# Fitting a nanobody to a small bacterial protein

A tyrosine, set beside an arginine on a helix, stands out in an acid-rich patch of our target, the UPF0346 protein HMPREF9708_01394 from Aerococcaceae.

Target sequence: MGASFYEFILRYKDEEANDPMSRLANQISQDRTFPKQSQDFDQLSTYMEQNSDYSRMLTLFDDAWQTFQEIS

Starting nanobody: QVQLVESGGGLVQAGGSLRLSCAASGFISPSALMAWFRRAPGKEREFVAAIILITGSTFYTDSVKGRFTISRDHAKNTVSLQMNSLRPEDTAVYYCATFDPLLGGSYWGQGTRVTVSA

Predicted structure:
């Protein structure tokens, strides 16, 4: 129903902004292996825990996911 | 339409404190991020602090960690930036902004000027 998390998070993409959410969105947009079809929090969380490109972004991902669920 | 109005700027000596406020008129989505940015003379705008309204989580640029605190007053539809241990390098125009993921847009205030003298 509606946009995926991938589509949701890309709405924060702003390559010139350095706020945390824009930085997460920019990282995800450039990640060729990101699970774009995933609708599963545990799958995405595990992916990020195992990928050093997302170091120190896990708390932010939790916040982004919670925001996504609130507007879904 | 959302309008953001900053207040609380002024002239302060180094080591002093100021509290900035950002009042929103109109609806702010609970899923929005609210943030402070600043632009020093001759520099590009830089991120200072943000709060995610749903979770209450806060984020800061490294140069202000431990000195600045962003907070929300839910009852008054305002976001504040408490600035302690101010330095001349903090001299800038401070802007409040909100980012709405539902609309894909951003809204900015007109700015409030902060000058920190040595």
């Amino acid at each position: 129903m509606g946009a995926s998390f991938y589509e949701f998070i890309l709405r924060y993409k702003d390559e010139e902004a350095n706020d945390p959410m824009s930085r997460l969105a920019n990282q995800i947009s450039q990640d060729r292996t990101f699970p774009k079809q995933s609708q599963d929090f545990d799958q995405l969380s595990t992916y990020m825990e195992q990928n050093s490109d997302y170091s120190r972004m896990l708390t932010l991902f939790d916040d982004a996911w919670q925001t996504f669920q609130e507007i879904s | 339409q959302v309008q953001l109005v900053e207040s609380g700027g002024g002239l302060v000596q180094a080591g002093g404190s100021l509290r900035l406020s950002c009042a929103a008129s109109g609806f702010i989505s609970p899923s929005a991020l609210m943030a402070w940015f600043r632009r020093a003379p001759g520099k590009e705008r830089e991120f200072v602090a943000a709060i995610i309204l749903i979770t209450g989580s806060t984020f800061y640029t490294d140069s202000v960690k431990g000195r600045f605190t962003i907070s929300r007053d839910h009852a008054k539809n305002t976001v504040s930036l408490q600035m302690n241990s101010l330095r001349p390098e903090d001299t800038a125009v401070y802007y409040c902004a909100t980012f709405d993921p539902l609309l894909g847009g951003s809204y900015w205030g007109q700015g409030t000027r902060v000058t920190v003298s040595a």

All structures and binding effects described here came from calculation rather than experiment. Numbering runs sequentially along each chain, not by an antibody scheme, and residues belong to the nanobody unless marked as the target's. The starting design had no reliably predicted position on the target.

## Round 1: I54L and L102Y

I54L in the CDR2 loop and L102Y in CDR3 scored about level with the start. L54 lay against target T67 and E70, and Y102 against target F8, R11 and I71. These contacts brought no clear advantage, and neither mutation was kept.

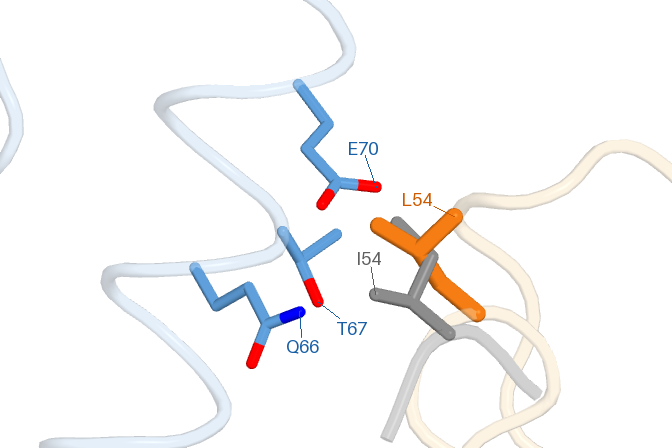
I54L near target Q66, T67 and E70, with the old side chain gray, the new one orange and target residues blue. Throughout, dashed lines are the polar contacts of just the one model drawn; only those that persist from model to model count as bonds in the text.

## Round 2: L33I and S57P

L33I in CDR1 with S57P in CDR2 was inferior to the start by the score. Proline restricts the backbone, but without a dependable model of the complex, the cause stayed unknown.

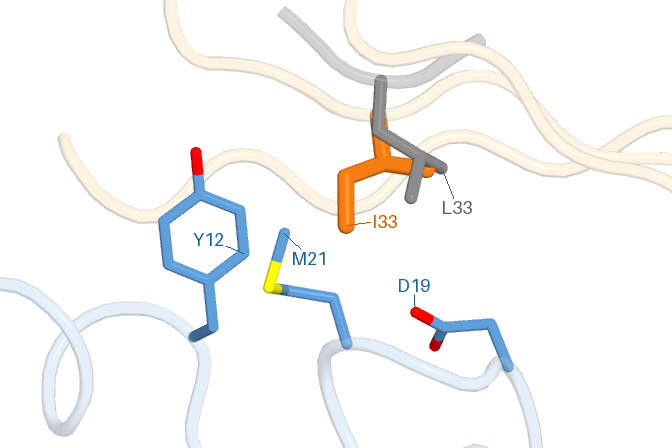
L33I beside target Y12, D19 and M21.

## Round 3: L33N and F59G

Pairing L33N with F59G in CDR2 gave a score inferior to the start's. Both removed hydrophobic surface that might have served for packing, though the docking was too uncertain to tell.

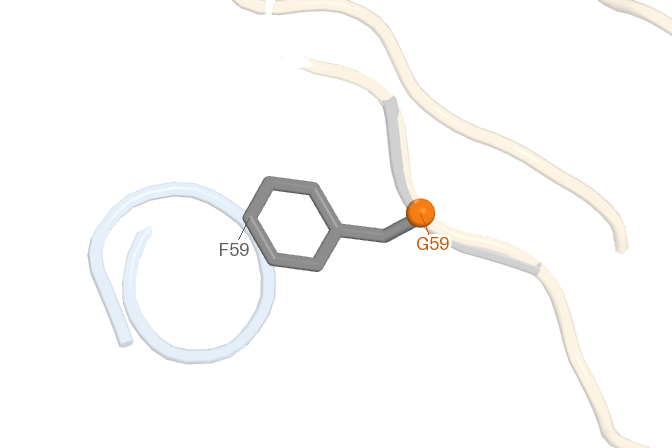
F59G, with the old binder laid onto the new pose and no target residue close enough to draw.

## Round 4: A32S and L33A

A32S and L33A, neighbors in CDR1, were together inferior to the start by the score. One added a hydroxyl and the other trimmed a leucine to a methyl group. No trustworthy contacts emerged to explain the drop.

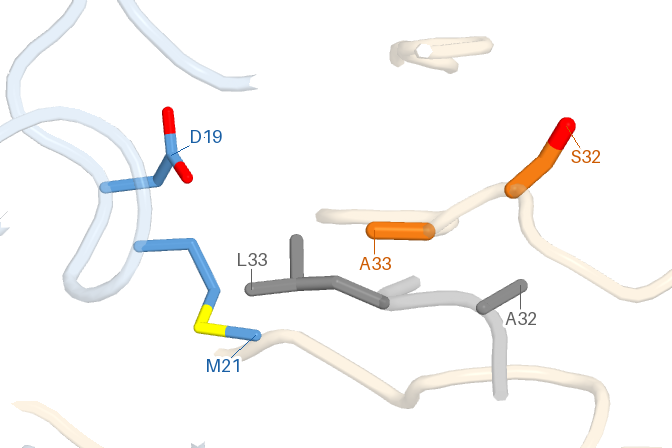
L33A and A32S with target D19 and M21.

## Round 5: P30S and G105S

P30S in CDR1 and G105S in CDR3 left the score essentially unchanged. Neither serine touched the target consistently, and the start remained the best design so far.

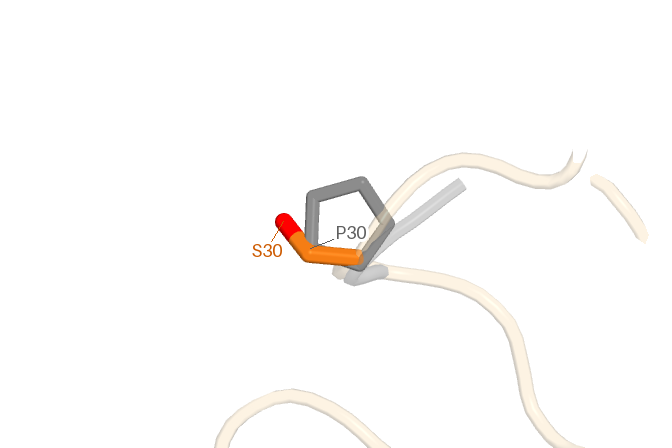
P30S, with no target residue within drawing range.

## Round 6: L33N and F59L

With L33N and F59L, the nanobody was inferior to the start by the score. Leucine kept position 59 hydrophobic, unlike the earlier glycine, yet the placement remained unresolved.

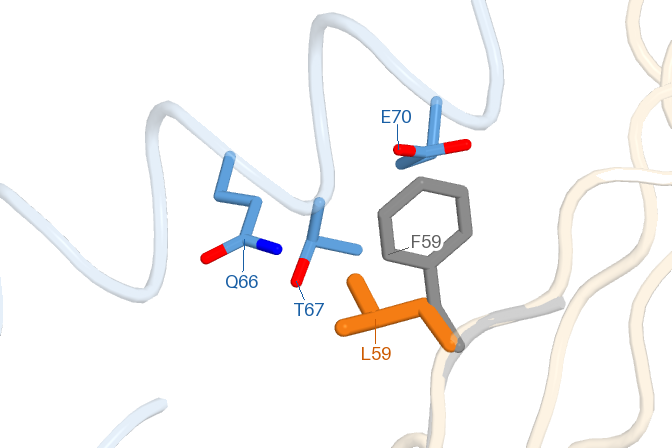
F59L near target Q66, T67 and E70, with the old binder overlaid on the new pose.

## Round 7: I54L and S57K

The CDR2 mutations I54L and S57K proved inferior to the start by the score. A lysine might seem suited to an acidic target, but no convincing complex resulted.

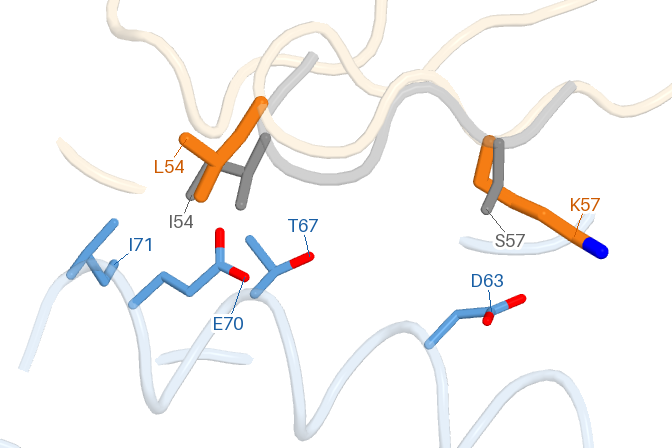
I54L and S57K near target D63, T67, E70 and I71, with the old binder superimposed on the new pose.

## Round 8: S57A and G105A

S57A plus G105A yielded a score inferior to the start's. The changes were small, a hydroxyl removed and a methyl added, and the uncertain model offered no explanation.

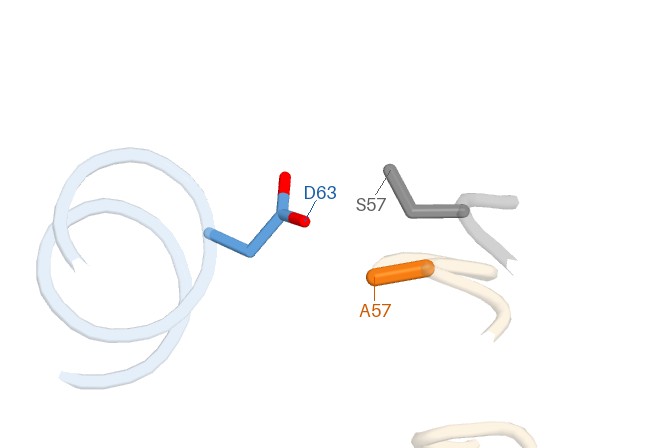
S57A beside target D63.

## Round 9: S31H and I52E

S31H in CDR1 and I52E in CDR2 made the design inferior to the start by the score. Added negative charge may suit an acidic surface poorly, but there was no reliable structure to check.

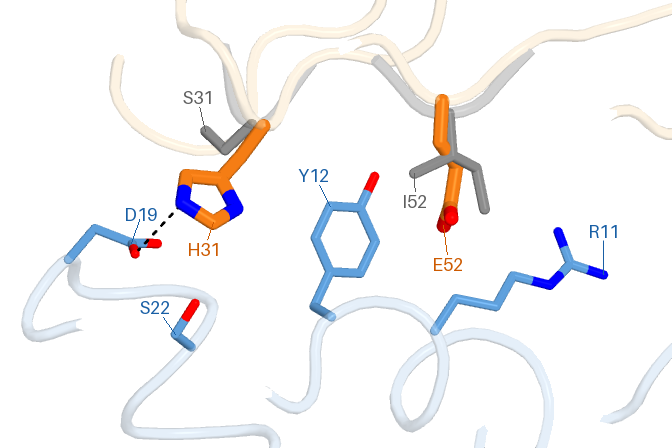
I52E and S31H near target R11, Y12, D19 and S22, with the old binder laid onto the new pose.

## Round 10: S57A and L102G

S57A with L102G roughly tied with the start. Shrinking both residues left the nanobody's position unsettled, and the pair was dropped.

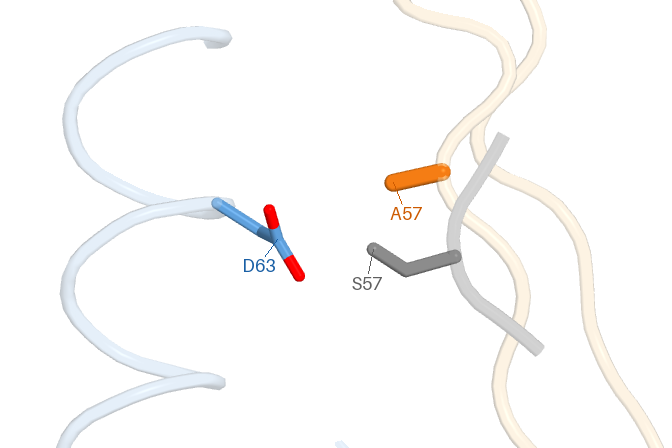
S57A next to target D63.

## Round 11: F99L and L102G

F99L and L102G, both in CDR3, produced a design superior to the start by the score. In the now credible complex, L99 rested against target D19, while G102 made no lasting contact.

L102G had brought no gain alongside S57A, which hints that the smaller side chain at 99 mattered, although F99L was never tested alone. Both mutations were carried forward.

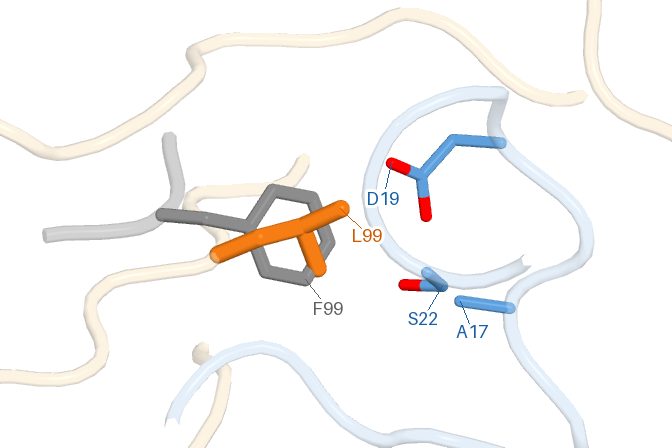
F99L among target A17, D19 and S22.

## Round 12: S31N and F59I

S31N with F59I was far inferior by the score to the best design so far. S31 had hydrogen-bonded through its backbone to target Y12 and touched target I71, while F59 had covered target P20, L60 and D63. The mutant could no longer be placed reliably. Isoleucine may have been a poor substitute for the broad ring, though S31N could share the blame.

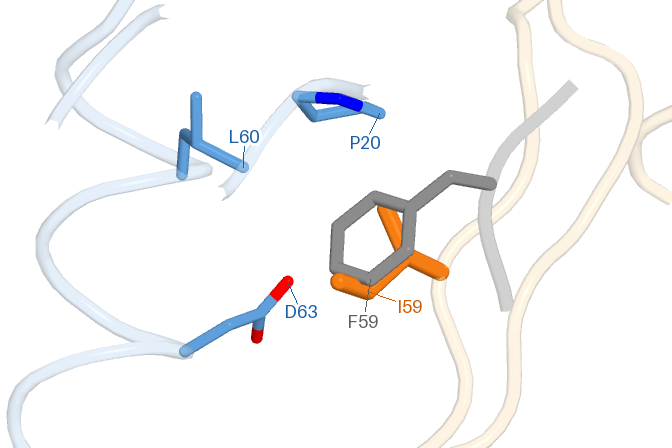
F59I with target P20, L60 and D63.

## Round 13: S57A and S106R

S57A and the CDR3 mutation S106R were together superior by the score, and both were kept. Position 57 leaned on target D63 before and after. Where S106 had only grazed target D14, the long, positive arginine packed against it and formed a salt bridge, a plausible source of the gain.

Elsewhere, L33 shifted from target Y12 to target D19, L99 did the reverse, and I52 picked up target M21.

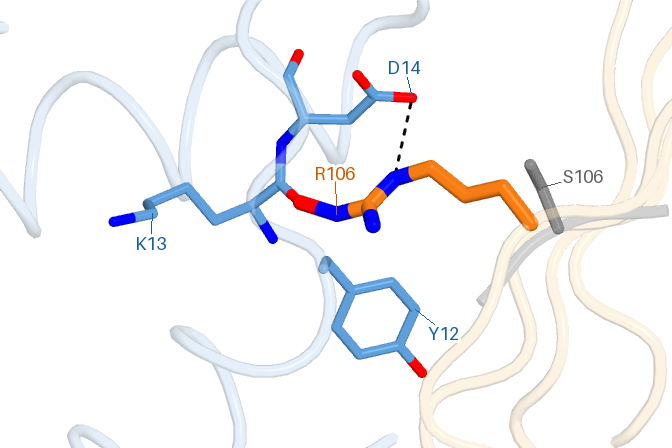
S106R beside target Y12, K13 and D14.

## Round 14: P30R and S31G

P30R and S31G in CDR1 earned a superior score, giving a new best design so far. P30 had lacked a steady partner, whereas R30 formed a salt bridge with target E70. G31 gave up serine's contact with target I71 but retained the backbone hydrogen bond to target Y12, which needs no side chain.

In CDR2, T55 gained packing and a hydrogen bond with target D63 as F59 lost touch with it, and I54 replaced I52 and T55 against target T67. The new charge pair probably helped, but its effect was not isolated.

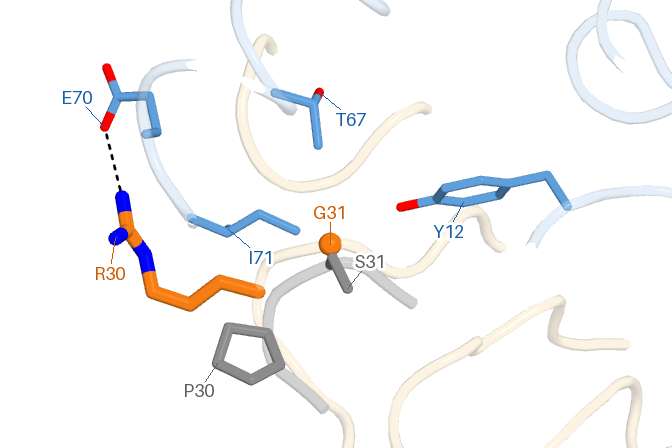
S31G and P30R with target Y12, T67, E70 and I71.

## Round 15: T58E and D100G

T58E in CDR2 and D100G in CDR3 scored on a par with the best design so far and were not adopted. Neither original residue had engaged the target steadily. E58 did not either, and G100 merely brushed target R11 and Y12. R30 gained a hydrogen bond to the backbone of target E70 while T55 lost its bond to target D63, perhaps an even trade.

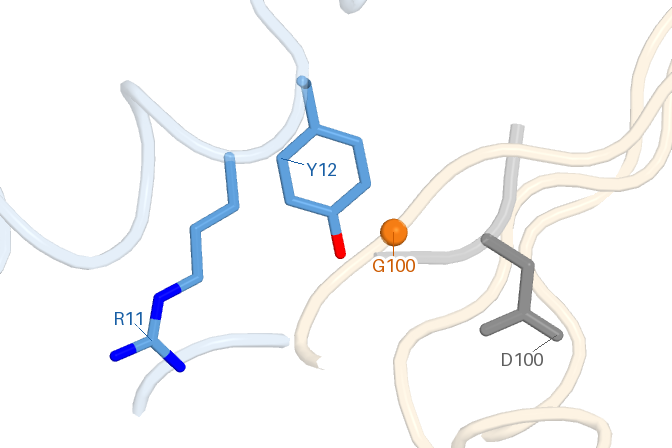
D100G near target R11 and Y12.

## Round 16: G31S and R106K

Combining G31S with R106K was inferior by the score to the best design so far. S31 kept the bond to target Y12 and regained target I71. Arginine 106 had by now formed salt bridges with target D14 and D19 and a hydrogen bond with target S22. Lysine preserved the bridges but lost that bond, suggesting that arginine's branched tip offered more than charge, though G31S may also have contributed.

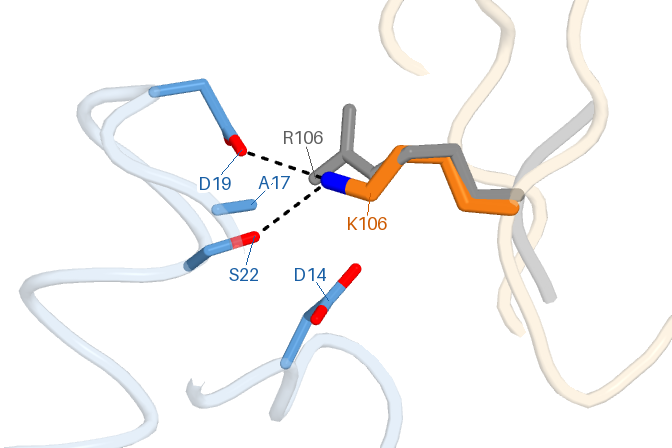
R106K among target D14, A17, D19 and S22.

## Round 17: F59T and L99Y

F59T and L99Y gave a score far inferior to that of the best design so far. T59 still reached target P20 but lost target L60, and T55 let go of target D63. L99 had touched target Y12, whereas Y99 pressed against target R11, Y12 and D14 and hydrogen-bonded to the backbone of target R11 and K13. Either the losses in CDR2 outweighed these additions, or perhaps the larger ring fitted awkwardly.

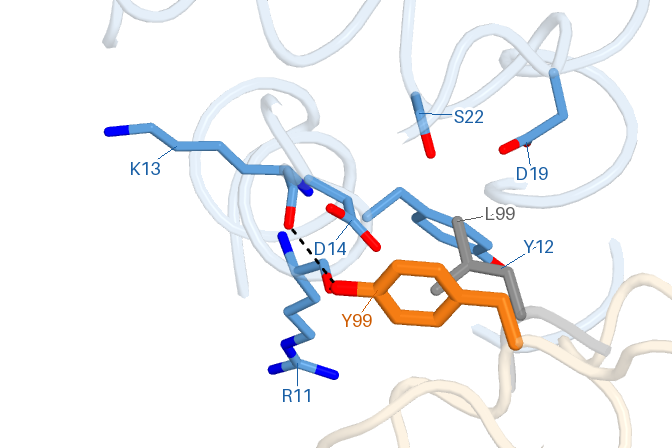
L99Y with target R11, Y12, K13, D14, D19 and S22.

## Round 18: D100G and L103P

D100G and L103P in CDR3 made the design far superior by the score, and both were retained. Neither old residue had a stable target contact, nor did P103, and G100 only skimmed target Y12.

The differences appeared nearby. G102 formed a backbone-to-backbone hydrogen bond with target R11, L33 regained target Y12, and L99 moved from target Y12 to target D19. Meanwhile, R106 lost its bridge to target D19 and I52 left target M21.

Glycine permits unusual backbone angles and proline restricts them, so the pair may have reshaped the loop. D100G had given no gain with T58E, which points tentatively to the proline or the combination.

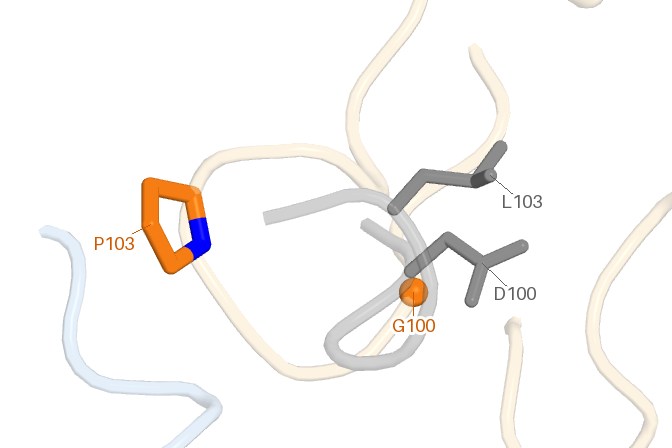
D100G and L103P, with no target residue near enough to show.

## Round 19: R30P and L99F

Restoring two starting residues through R30P and L99F was far inferior by the score to the best design so far. P30 still touched target I71 but could not replace the salt bridge to target E70. F99 kept target D19 and added target A17, while framework F37 gained target D19. The extra packing apparently could not offset the lost charge pair, the bulkier ring, or both.

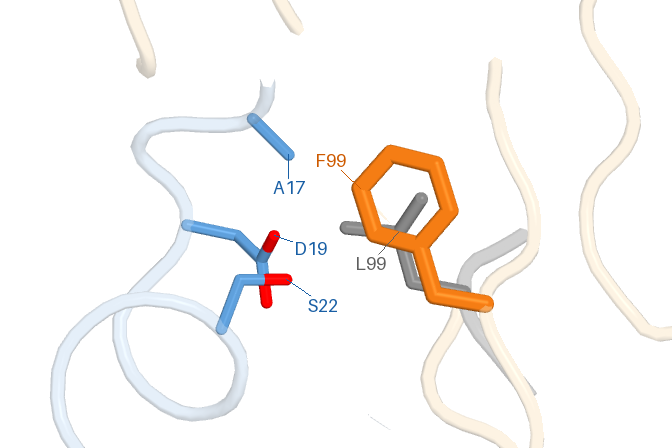
L99F beside target A17, D19 and S22.

## What this target wants from a binder

The overall best design came from round 18 and carried P30R, S31G, S57A, F99L, D100G, L102G, L103P and S106R. It was far superior to the start by the score, with a confidently predicted interface.

Final sequence: QVQLVESGGGLVQAGGSLRLSCAASGFISRGALMAWFRRAPGKEREFVAAIILITGATFYTDSVKGRFTISRDHAKNTVSLQMNSLRPEDTAVYYCATLGPGPGGRYWGQGTRVTVSA

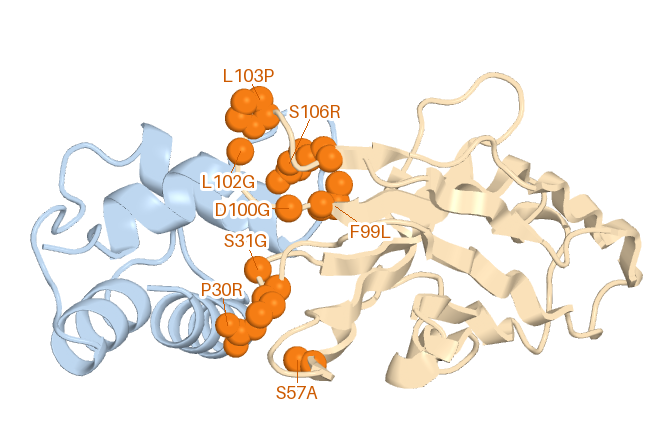
The final complex, with the target pale blue, the binder pale orange and side chains that differ from the start as orange spheres.

Because mutations came in pairs, individual preferences remain inferences. The predictions favor arginines at 30 and 106, facing target E70 and D14. Around target R11 and Y12, they favor packing from L33 and P101, backbone hydrogen bonds from G31 and G102, and a CDR3 shaped by glycine and proline.

They also favor leucine at 99 against target D19 and phenylalanine at 59 over target P20, T59 and L60. I52, I54, T55 and A57 line the target helix from D63 to E70, while the framework aromatics F37 and F47 cover target A17 to P20.

The predictions argue against replacing L33 or F59, putting an aromatic ring at 99, or giving up either arginine, even for lysine at 106.